# Nanobody substitutions against a tail fiber assembly protein

The target is a tail fiber assembly protein from Enterobacteriaceae.

Target sequence: MINFKKFTSYTPDEDKSELVEAGVVFLRDENGNDWYECQKFFHENTIKIVYDSDNIVVSISNDVSTLWPVGASVAEIEILPEGVDINGNWMFDGKNVVERVRTADELKAMAESRRTG

Starting nanobody (VHH) sequence: EVQLVESGGGVVQPGGSLRLSCVASRIDISRSYMAWYRQTPGNQRDWLATILGRYYAFYADSVKGRFTVSRDNAKNTVYLQMNSLRPEDTALYYCRDYSNGYWGQGTLVTVSS

A model of the two together, with the target as the first chain:
């Protein structure tokens, strides 16, 4: 199962310095896998998800090249539950996308944010 | 043998628009990191925009919001859409293929009031 965790920006080796000067931002996961290089490992017709440090699903695509996982992780899955969205209602448990269970404090903060802007 | 050919340059009034094209021959640029630069006499080439893949685009602050880089891989072509042009945008515009190390010959843009 493909699951690249905790991408952060980094300064690549000198052989990429021309690209840094041309504005390219480089990301690598916790194991040092470069985001642009690791895209080749994903299968073409699978589902790719981006999930944050709280395991909340924040992006879903069939095309890995549309994803920008800064501060986040990317996994490949085969089955997406009916009704899944990227509005904070769904999380990744390490294998499956499942409905998020929220704490009372989280529910209160969400209600206040919607009323005050 | 391998060539990047820029076109679409010309004379335009301030506030106008131009669309530049960079067509590659004898090399496939569909997977290349492609960029646009510009140069005025006596100065270094200034980076403007970079595209990699179809969706990752990066812009210099001086052109952000006015210029858009895009690509059409079926035509082996990269574009630079330039809007709200200013006299300061007058330059020779170059296409760069980072993955294969090629420069185009340039196309001249003149923004004249």
């Amino acid at each position: 199962m493909i699951n690249f965790k905790k991408f952060t920006s980094y300064t690549p080796d000198e052989d990429k310095s021309e690209l840094v000067e041309a504005g390219v931002v480089f990301l690598r996961d916790e194991n040092g896998n470069d985001w642009y290089e690791c895209q080749k490992f994903f299968h073409e017709n699978t589902i790719k998800i981006v999930y944050d440090s709280d395991n909340i699903v924040v992006s879903i695509s069939n095309d890995v090249s549309t994803l920008w996982p800064v501060g986040a992780s990317v996994a490949e899955i085969e089955i997406l539950p009916e009704g899944v969205d990227i509005n904070g209602n769904w999380m990744f448990d390490g294998k499956n996308v499942v409905e998020r269970v929220r704490t009372a404090d989280e529910l209160k903060a969400m209600a206040e944010s919607r009323r005050t802007g | 043998e391998v060539q990047l050919v820029e076109s679409g340059g010309g004379v335009v009034q301030p506030g106008g628009s131009l669309r530049l094209s960079c067509v590659a021959s004898r090399i496939d640029i569909s997977r290349s990191y492609m960029a646009w630069y510009r140069q005025t006499p006596g100065n270094q080439r200034d980076w403007l925009a970079t595209i990699l893949g179809r969706y990752y685009a990066f812009y210099a602050d001086s052109v952000k919001g006015r210029f858009t880089v895009s690509r059409d891989n079926a035509k082996n072509t990269v574009y630079l859409q330039m809007n709200s042009l200013r006299p300061e945008d007058t330059a020779l515009y170059y296409c760069r293929d980072y993955s294969n190390g090629y420069w185009g010959q340039g196309t001249l843009v003149t923004v004249s009031s």

Every structure and every effect on binding described here comes from computation, not experiment.

## 1. Arg31Lys, Ser32Arg and Arg54Gln

With Arg31Lys and Ser32Arg in CDR1 and Arg54Gln in CDR2 (numbered sequentially along the chain), predicted affinity rises. The starting nanobody has no reliable placement on the target, whereas this variant does. Yet none of the new side chains touches the target consistently, so their contacts don't explain the gain, and no single substitution can take the credit. This variant becomes the parent sequence.

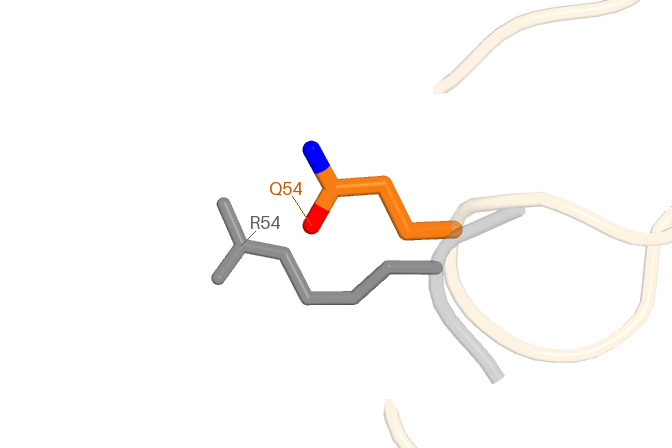
Arg54Gln, with the old side chain gray and the new one orange; target residues are blue in close-ups, but none is near enough to appear here. Only one of the repeated predictions is pictured each time, with dashes for its possible hydrogen bonds; the text goes by what most predictions agree on, which may be fewer bonds.

## 2. Thr50Arg, Leu52Phe and Phe58Leu

Combining Thr50Arg, Leu52Phe and Phe58Leu in CDR2 makes predicted affinity fall sharply. In the parent, Thr50 hydrogen-bonds to the backbone of target Ala22, Leu52 rests against target Tyr36, and Phe58 covers target Gly23, Val24, Val25 and Trp68. The variant has no dependable binding mode. Crowding at 50 and 52 or the missing ring at 58 could be responsible, but the effects can't be separated.

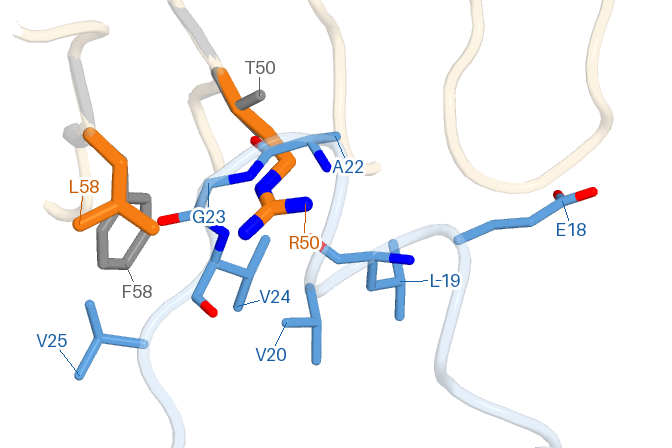
Phe58Leu and Thr50Arg overlaid on the parent's pose, near target Leu19, Ala22, Gly23, Val24 and Val25.

## 3. Tyr56Asn

Tyr56Asn, in CDR2, brings a large fall in predicted affinity. The parent's Tyr56 hydrogen-bonds to target Trp35 and Gln39 and to the backbone of target Ser65 and Leu67, while nestling against the target's Tyr36, Ser65 and Trp68. With asparagine, the nanobody's placement becomes uncertain. An amide can form hydrogen bonds too, but it probably lacks the reach and surface to replace tyrosine.

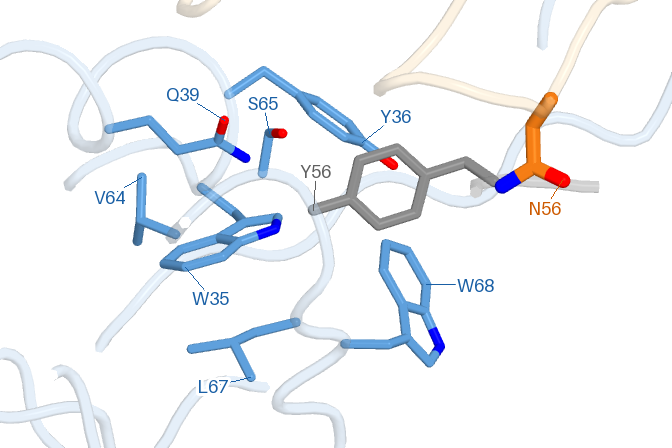
Tyr56Asn among target Trp35, Tyr36, Gln39, Ser65, Leu67 and Trp68.

## 4. Tyr33Asp, Tyr56Lys and Phe58Leu

When Tyr33Asp, Tyr56Lys and Phe58Leu are made together, predicted affinity falls steeply. Tyr33, in CDR1, normally lies against target Leu19 and Val24, so this variant replaces three aromatic interface residues, two of them with charged ones. No convincing complex emerges. The cost of burying charge against nonpolar surface may contribute, though no one substitution can be blamed.

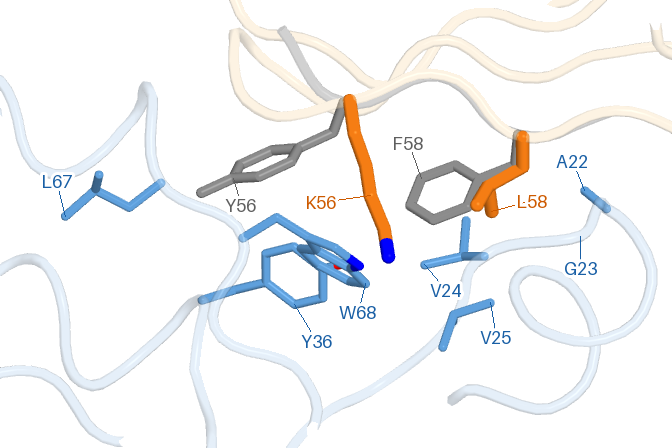
Tyr56Lys and Phe58Leu superimposed on the parent's pose, with target Gly23, Val24, Val25, Tyr36 and Trp68.

## 5. Thr50Val

Thr50Val alone sends predicted affinity far below the parent's. Valine is nearly the same shape as threonine, but has a methyl in place of the hydroxyl that can bond to the backbone of target Ala22. Since so small a change leaves the binding mode unresolved, that hydrogen bond probably matters.

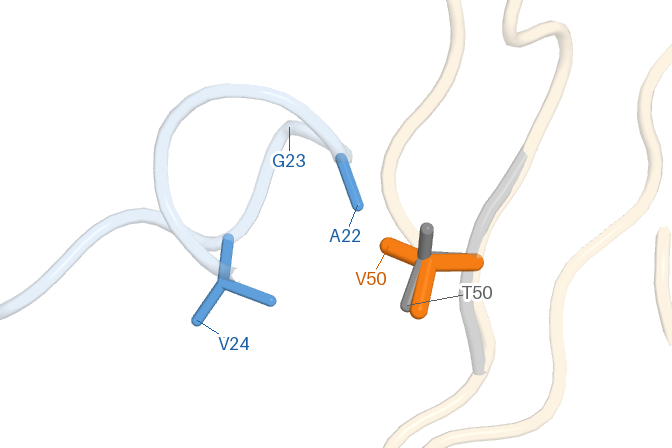
Thr50Val placed on the parent's pose beside target Ala22, Gly23 and Val24.

## 6. Tyr56Arg

With Tyr56Arg, predicted affinity falls a long way, and the nanobody has no settled position. Arginine offers length and hydrogen-bond donors, but it is also flexible and charged. It seems a poor substitute for a neutral, rigid ring beside target Tyr36 and Trp68.

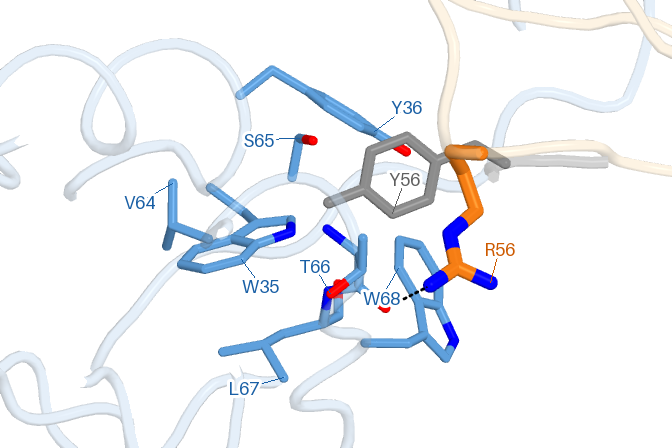
Tyr56Arg with target Trp35, Tyr36 and Val64 through Trp68.

## 7. Tyr56Asp

The Tyr56Asp substitution causes a severe fall in predicted affinity. No trustworthy complex is available to show new contacts. Aspartate is probably too short to bridge target Trp35, Gln39 and the Ser65 and Leu67 backbone as tyrosine does, and its carboxylate is costly to remove from water.

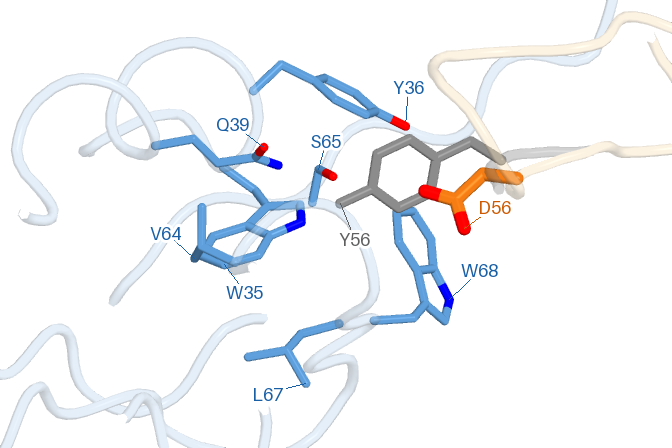
Tyr56Asp overlaid on the parent's pose, among target Trp35, Tyr36, Gln39, Ser65, Leu67 and Trp68.

## 8. Phe58Tyr

For Phe58Tyr, predicted affinity falls sharply. The ring that meets target Gly23, Val24, Val25 and Trp68 is retained and only a hydroxyl is added, yet the nanobody can no longer be placed reliably. This largely nonpolar patch may offer the hydroxyl neither room nor a partner.

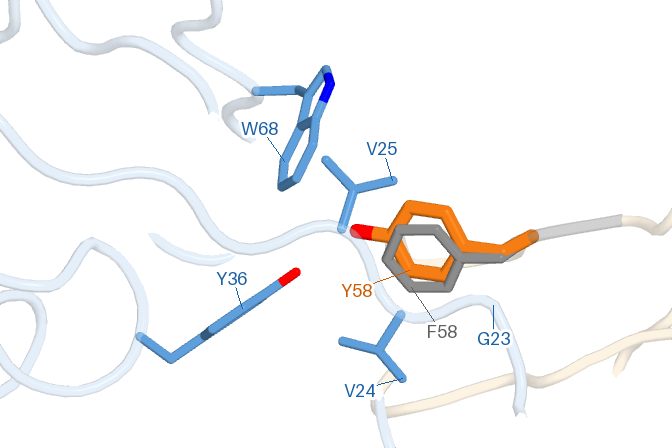
Phe58Tyr set on the parent's pose, with target Gly23, Val24, Val25, Tyr36 and Trp68.

## 9. Tyr33His

Tyr33His in CDR1 makes predicted affinity fall heavily, leaving the complex ill defined. Histidine keeps a ring, but a smaller and more polar one. It likely covers the hydrophobic side chains of target Leu19 and Val24 less well than tyrosine.

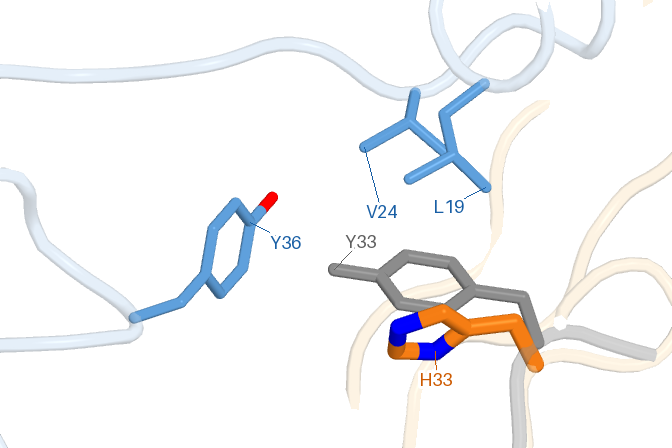
Tyr33His superimposed on the parent's pose near target Leu19, Val24 and Tyr36.

## 10. Phe58Met

After Phe58Met, predicted affinity falls far, and no clear binding mode remains. Methionine is hydrophobic, so greasiness alone appears insufficient here. The target's Gly23 to Val25 stretch may need the flat, rigid face that phenylalanine provides.

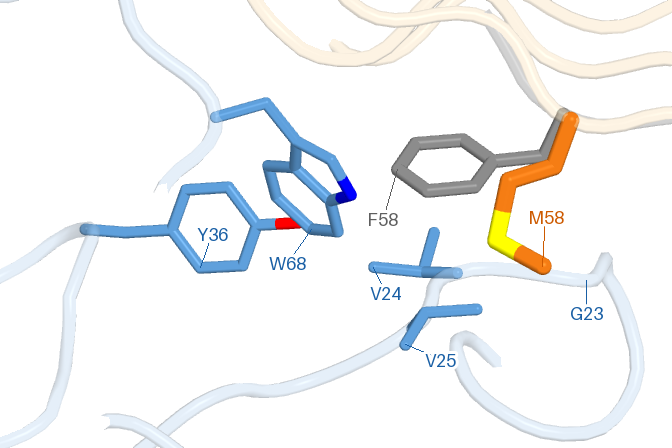
Phe58Met on the parent's pose, beside target Gly23, Val24, Val25, Tyr36 and Trp68.

## 11. Thr50Ile, Tyr56Arg and Tyr98Ser

This variant combines Thr50Ile, Tyr56Arg and Tyr98Ser, and predicted affinity falls steeply. The parent's Tyr98, in CDR3, hydrogen-bonds to the backbone of target Glu18 and lies against target Glu18, Leu19 and Ala22. Serine is much smaller, and isoleucine at 50 lacks threonine's hydroxyl. The variant has no credible placement, but Tyr56Arg does that alone, so little can be concluded about the other two.

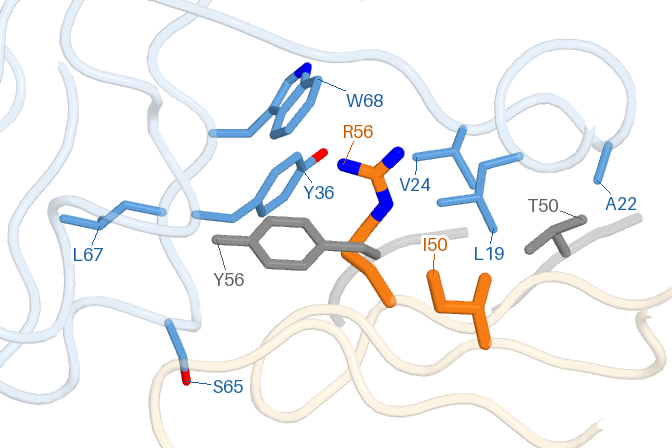
Tyr56Arg and Thr50Ile with target Leu19, Ala22, Val24, Tyr36, Ser65, Leu67 and Trp68.

## 12. Tyr56Phe

Tyr56Phe produces a large fall in predicted affinity. Phenylalanine keeps the ring but cannot make tyrosine's side-chain hydrogen bonds, and the binding mode becomes uncertain. This suggests that the polar network with target Trp35, Gln39, Ser65 and Leu67 is a major part of what the nanobody's Tyr56 contributes.

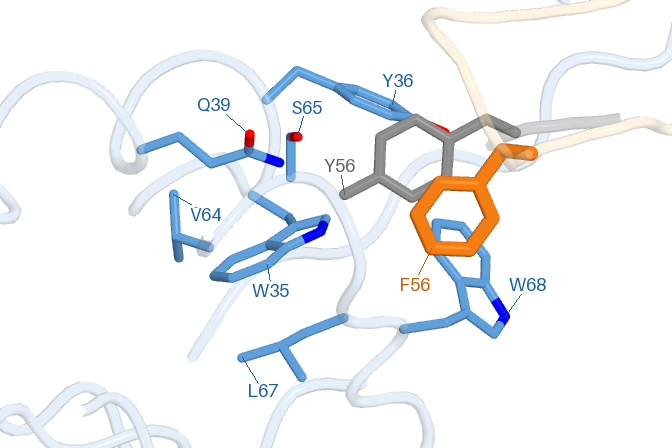
Tyr56Phe overlaid on the parent's pose, with target Trp35, Tyr36, Gln39, Ser65, Leu67 and Trp68.

## 13. Tyr98Met

With Tyr98Met in CDR3, predicted affinity falls sharply. The parent's tyrosine contacts target Glu18, Leu19 and Ala22, while the variant gives no dependable structure for comparison. Methionine's flexible chain may fit this stretch of helix poorly, although the result doesn't reveal which feature of tyrosine is missed.

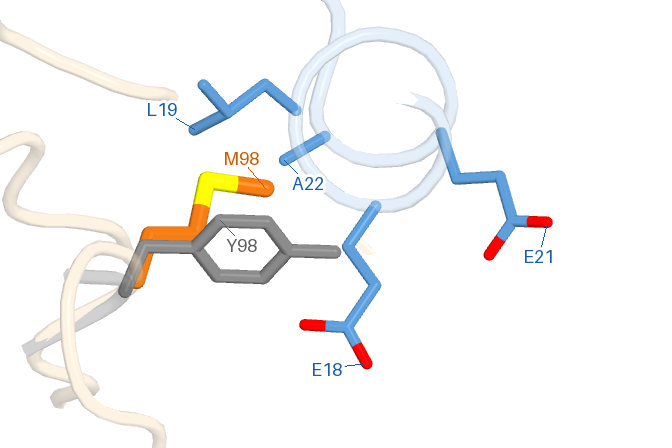
Tyr98Met placed on the parent's pose next to target Glu18, Leu19, Glu21 and Ala22.

## 14. Tyr98Ile

With Tyr98Ile, predicted affinity rises. Isoleucine stays against target Glu18 and Leu19, but gives up the backbone hydrogen bond to Glu18 and the contact with Ala22. Elsewhere, the nanobody's Phe58 loses touch with target Trp68.

These losses don't explain an improvement, but they do show that the hydrogen bond is dispensable in the model. One possibility is that a compact, branched hydrophobe fits the helix better than bulky tyrosine or flexible methionine. Ile98 joins the parent sequence.

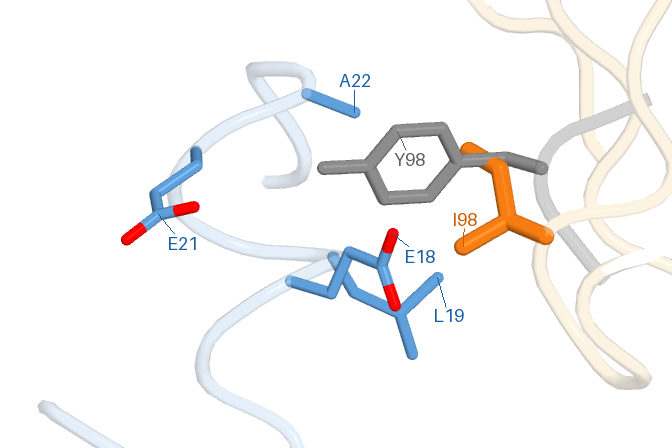
Tyr98Ile next to target Glu18, Leu19, Glu21 and Ala22.

## 15. Phe58Leu

Phe58Leu, now made alone, causes predicted affinity to fall steeply. The parent's Phe58 still covers target Gly23, Val24 and Val25, and with leucine the nanobody has no well-defined position. Together with the methionine and tyrosine results, this points to a need for a flat, wholly nonpolar ring.

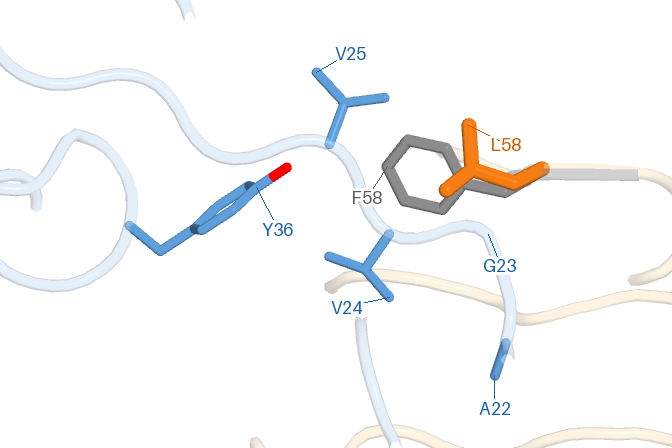
Phe58Leu superimposed on the parent's pose, with target Ala22 through Val25 and Tyr36.

## 16. Tyr33Trp

Tyr33Trp in CDR1 makes predicted affinity rise. Tryptophan keeps the contacts with target Leu19 and Val24 and also reaches target Tyr36. The larger indole probably covers more of this hydrophobic surface, a reading consistent with the fall seen for the smaller histidine. Trp33 is carried forward in the parent sequence.

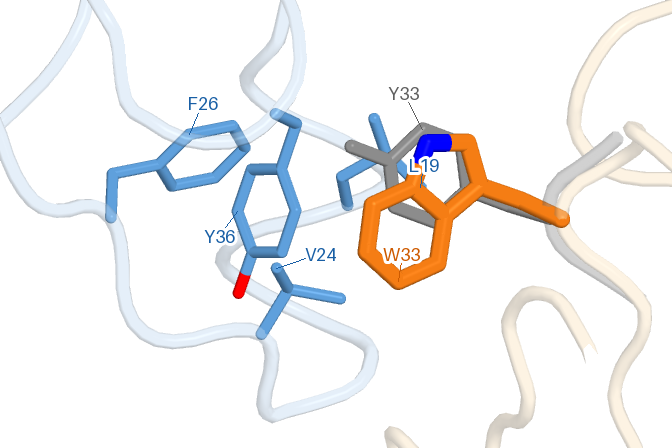
Tyr33Trp with target Leu19, Val24, Phe26 and Tyr36.

## 17. Tyr56Asn

Tyr56Asn returns on the parent carrying Trp33 and Ile98, and predicted affinity again falls sharply. This time there is a modelled complex to inspect. Asn56 touches target Tyr36 and hydrogen-bonds to target Gln39, but loses tyrosine's links to target Trp35, Ser65, Leu67 and Trp68.

Its neighbors adjust: the nanobody's Tyr55 gains contact with target Ser65, and its Phe58 trades target Val25 for Tyr36. These shifts apparently can't compensate for a side chain too short to span the site.

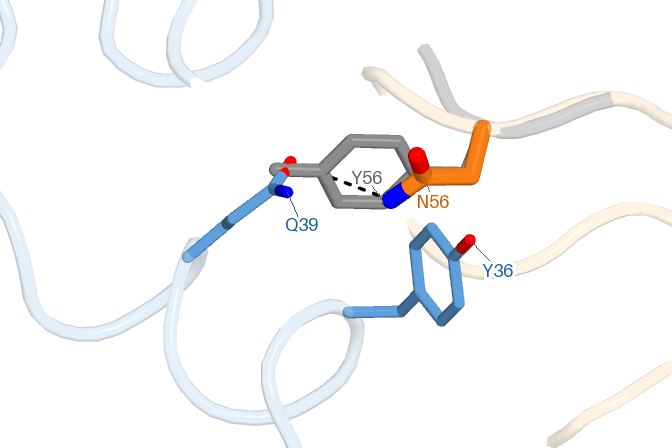
Tyr56Asn with target Tyr36 and Gln39, the parent overlaid on the variant's pose.

## 18. Tyr56Met

For Tyr56Met, predicted affinity falls, though less than with asparagine. Methionine retains only the contact with target Trp68 and makes none of tyrosine's hydrogen bonds. It seems to supply some nonpolar surface while leaving the site's polar groups unserved.

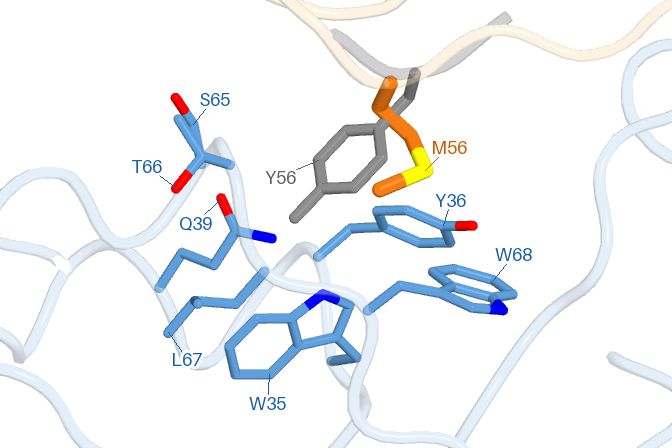
Tyr56Met among target Trp35, Tyr36, Gln39 and Ser65 through Trp68.

## 19. Tyr56Leu

Tyr56Leu also leads to a fall in predicted affinity. Leucine sits against target Tyr36 and Trp68, but the hydrogen bonds and the contact with target Ser65 are gone. As with phenylalanine, hydrophobic bulk appears to do only part of the job, and the parent keeps Tyr56.

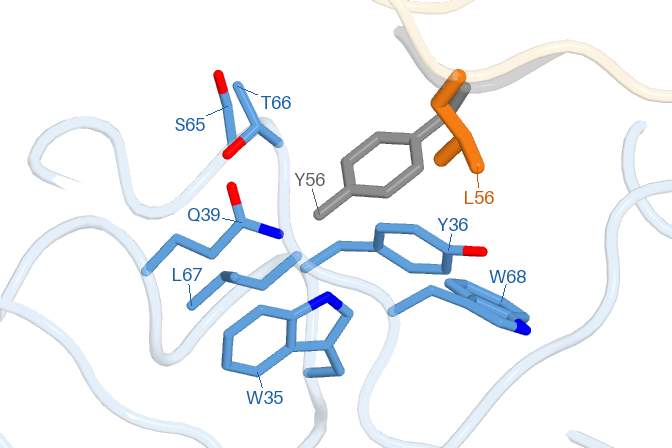
Tyr56Leu among target Trp35, Tyr36, Gln39 and Ser65 through Trp68.

## What the predictions favor

The best design is variant 16, which carries Arg31Lys, Ser32Arg, Tyr33Trp, Arg54Gln and Tyr98Ile. Its predicted affinity is far above that of the start, although confidence in the modelled interface is only moderate.

Final sequence: EVQLVESGGGVVQPGGSLRLSCVASRIDISKRWMAWYRQTPGNQRDWLATILGQYYAFYADSVKGRFTVSRDNAKNTVYLQMNSLRPEDTALYYCRDISNGYWGQGTLVTVSS

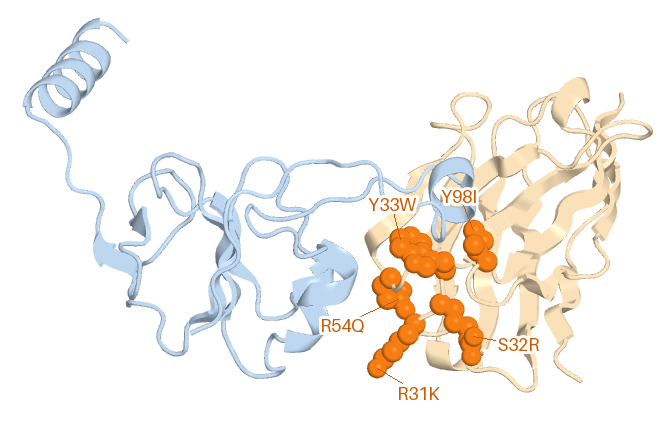
The whole final complex, with the target pale blue, the nanobody pale orange and the side chains that differ from the start as orange spheres.

In CDR2, the predictions favor very specific chemistry. Position 56 calls for tyrosine, with a ring to meet target Tyr36 and Trp68 and a hydroxyl for the polar groups nearby. Position 58 calls for phenylalanine over target Gly23 to Val25, and position 50 for threonine, bonded to the backbone of target Ala22.

The other loops reward well-shaped hydrophobic side chains: a large aromatic at 33, where tryptophan spans target Leu19, Val24 and Tyr36, and branched isoleucine at 98, against target Glu18 and Leu19. The nanobody's Lys31, Arg32 and Gln54 are favored as a group, for reasons their contacts don't reveal.

Other nanobody residues complete the modelled interface, though none is varied alone. Framework Trp47 lies against target Ala22 and Gly23 and bonds to the Ala22 backbone, Leu52 meets target Tyr36, Tyr55 meets target Thr66, and Arg96 forms a salt bridge with target Glu18.

The predictions argue against smaller or charged residues at 56, aliphatic ones at 58, histidine at 33 and methionine at 98. They also warn against assuming that a conservative substitution is safe: removing the hydroxyl at 50 or 56, or adding one at 58, is enough to make predicted affinity fall sharply.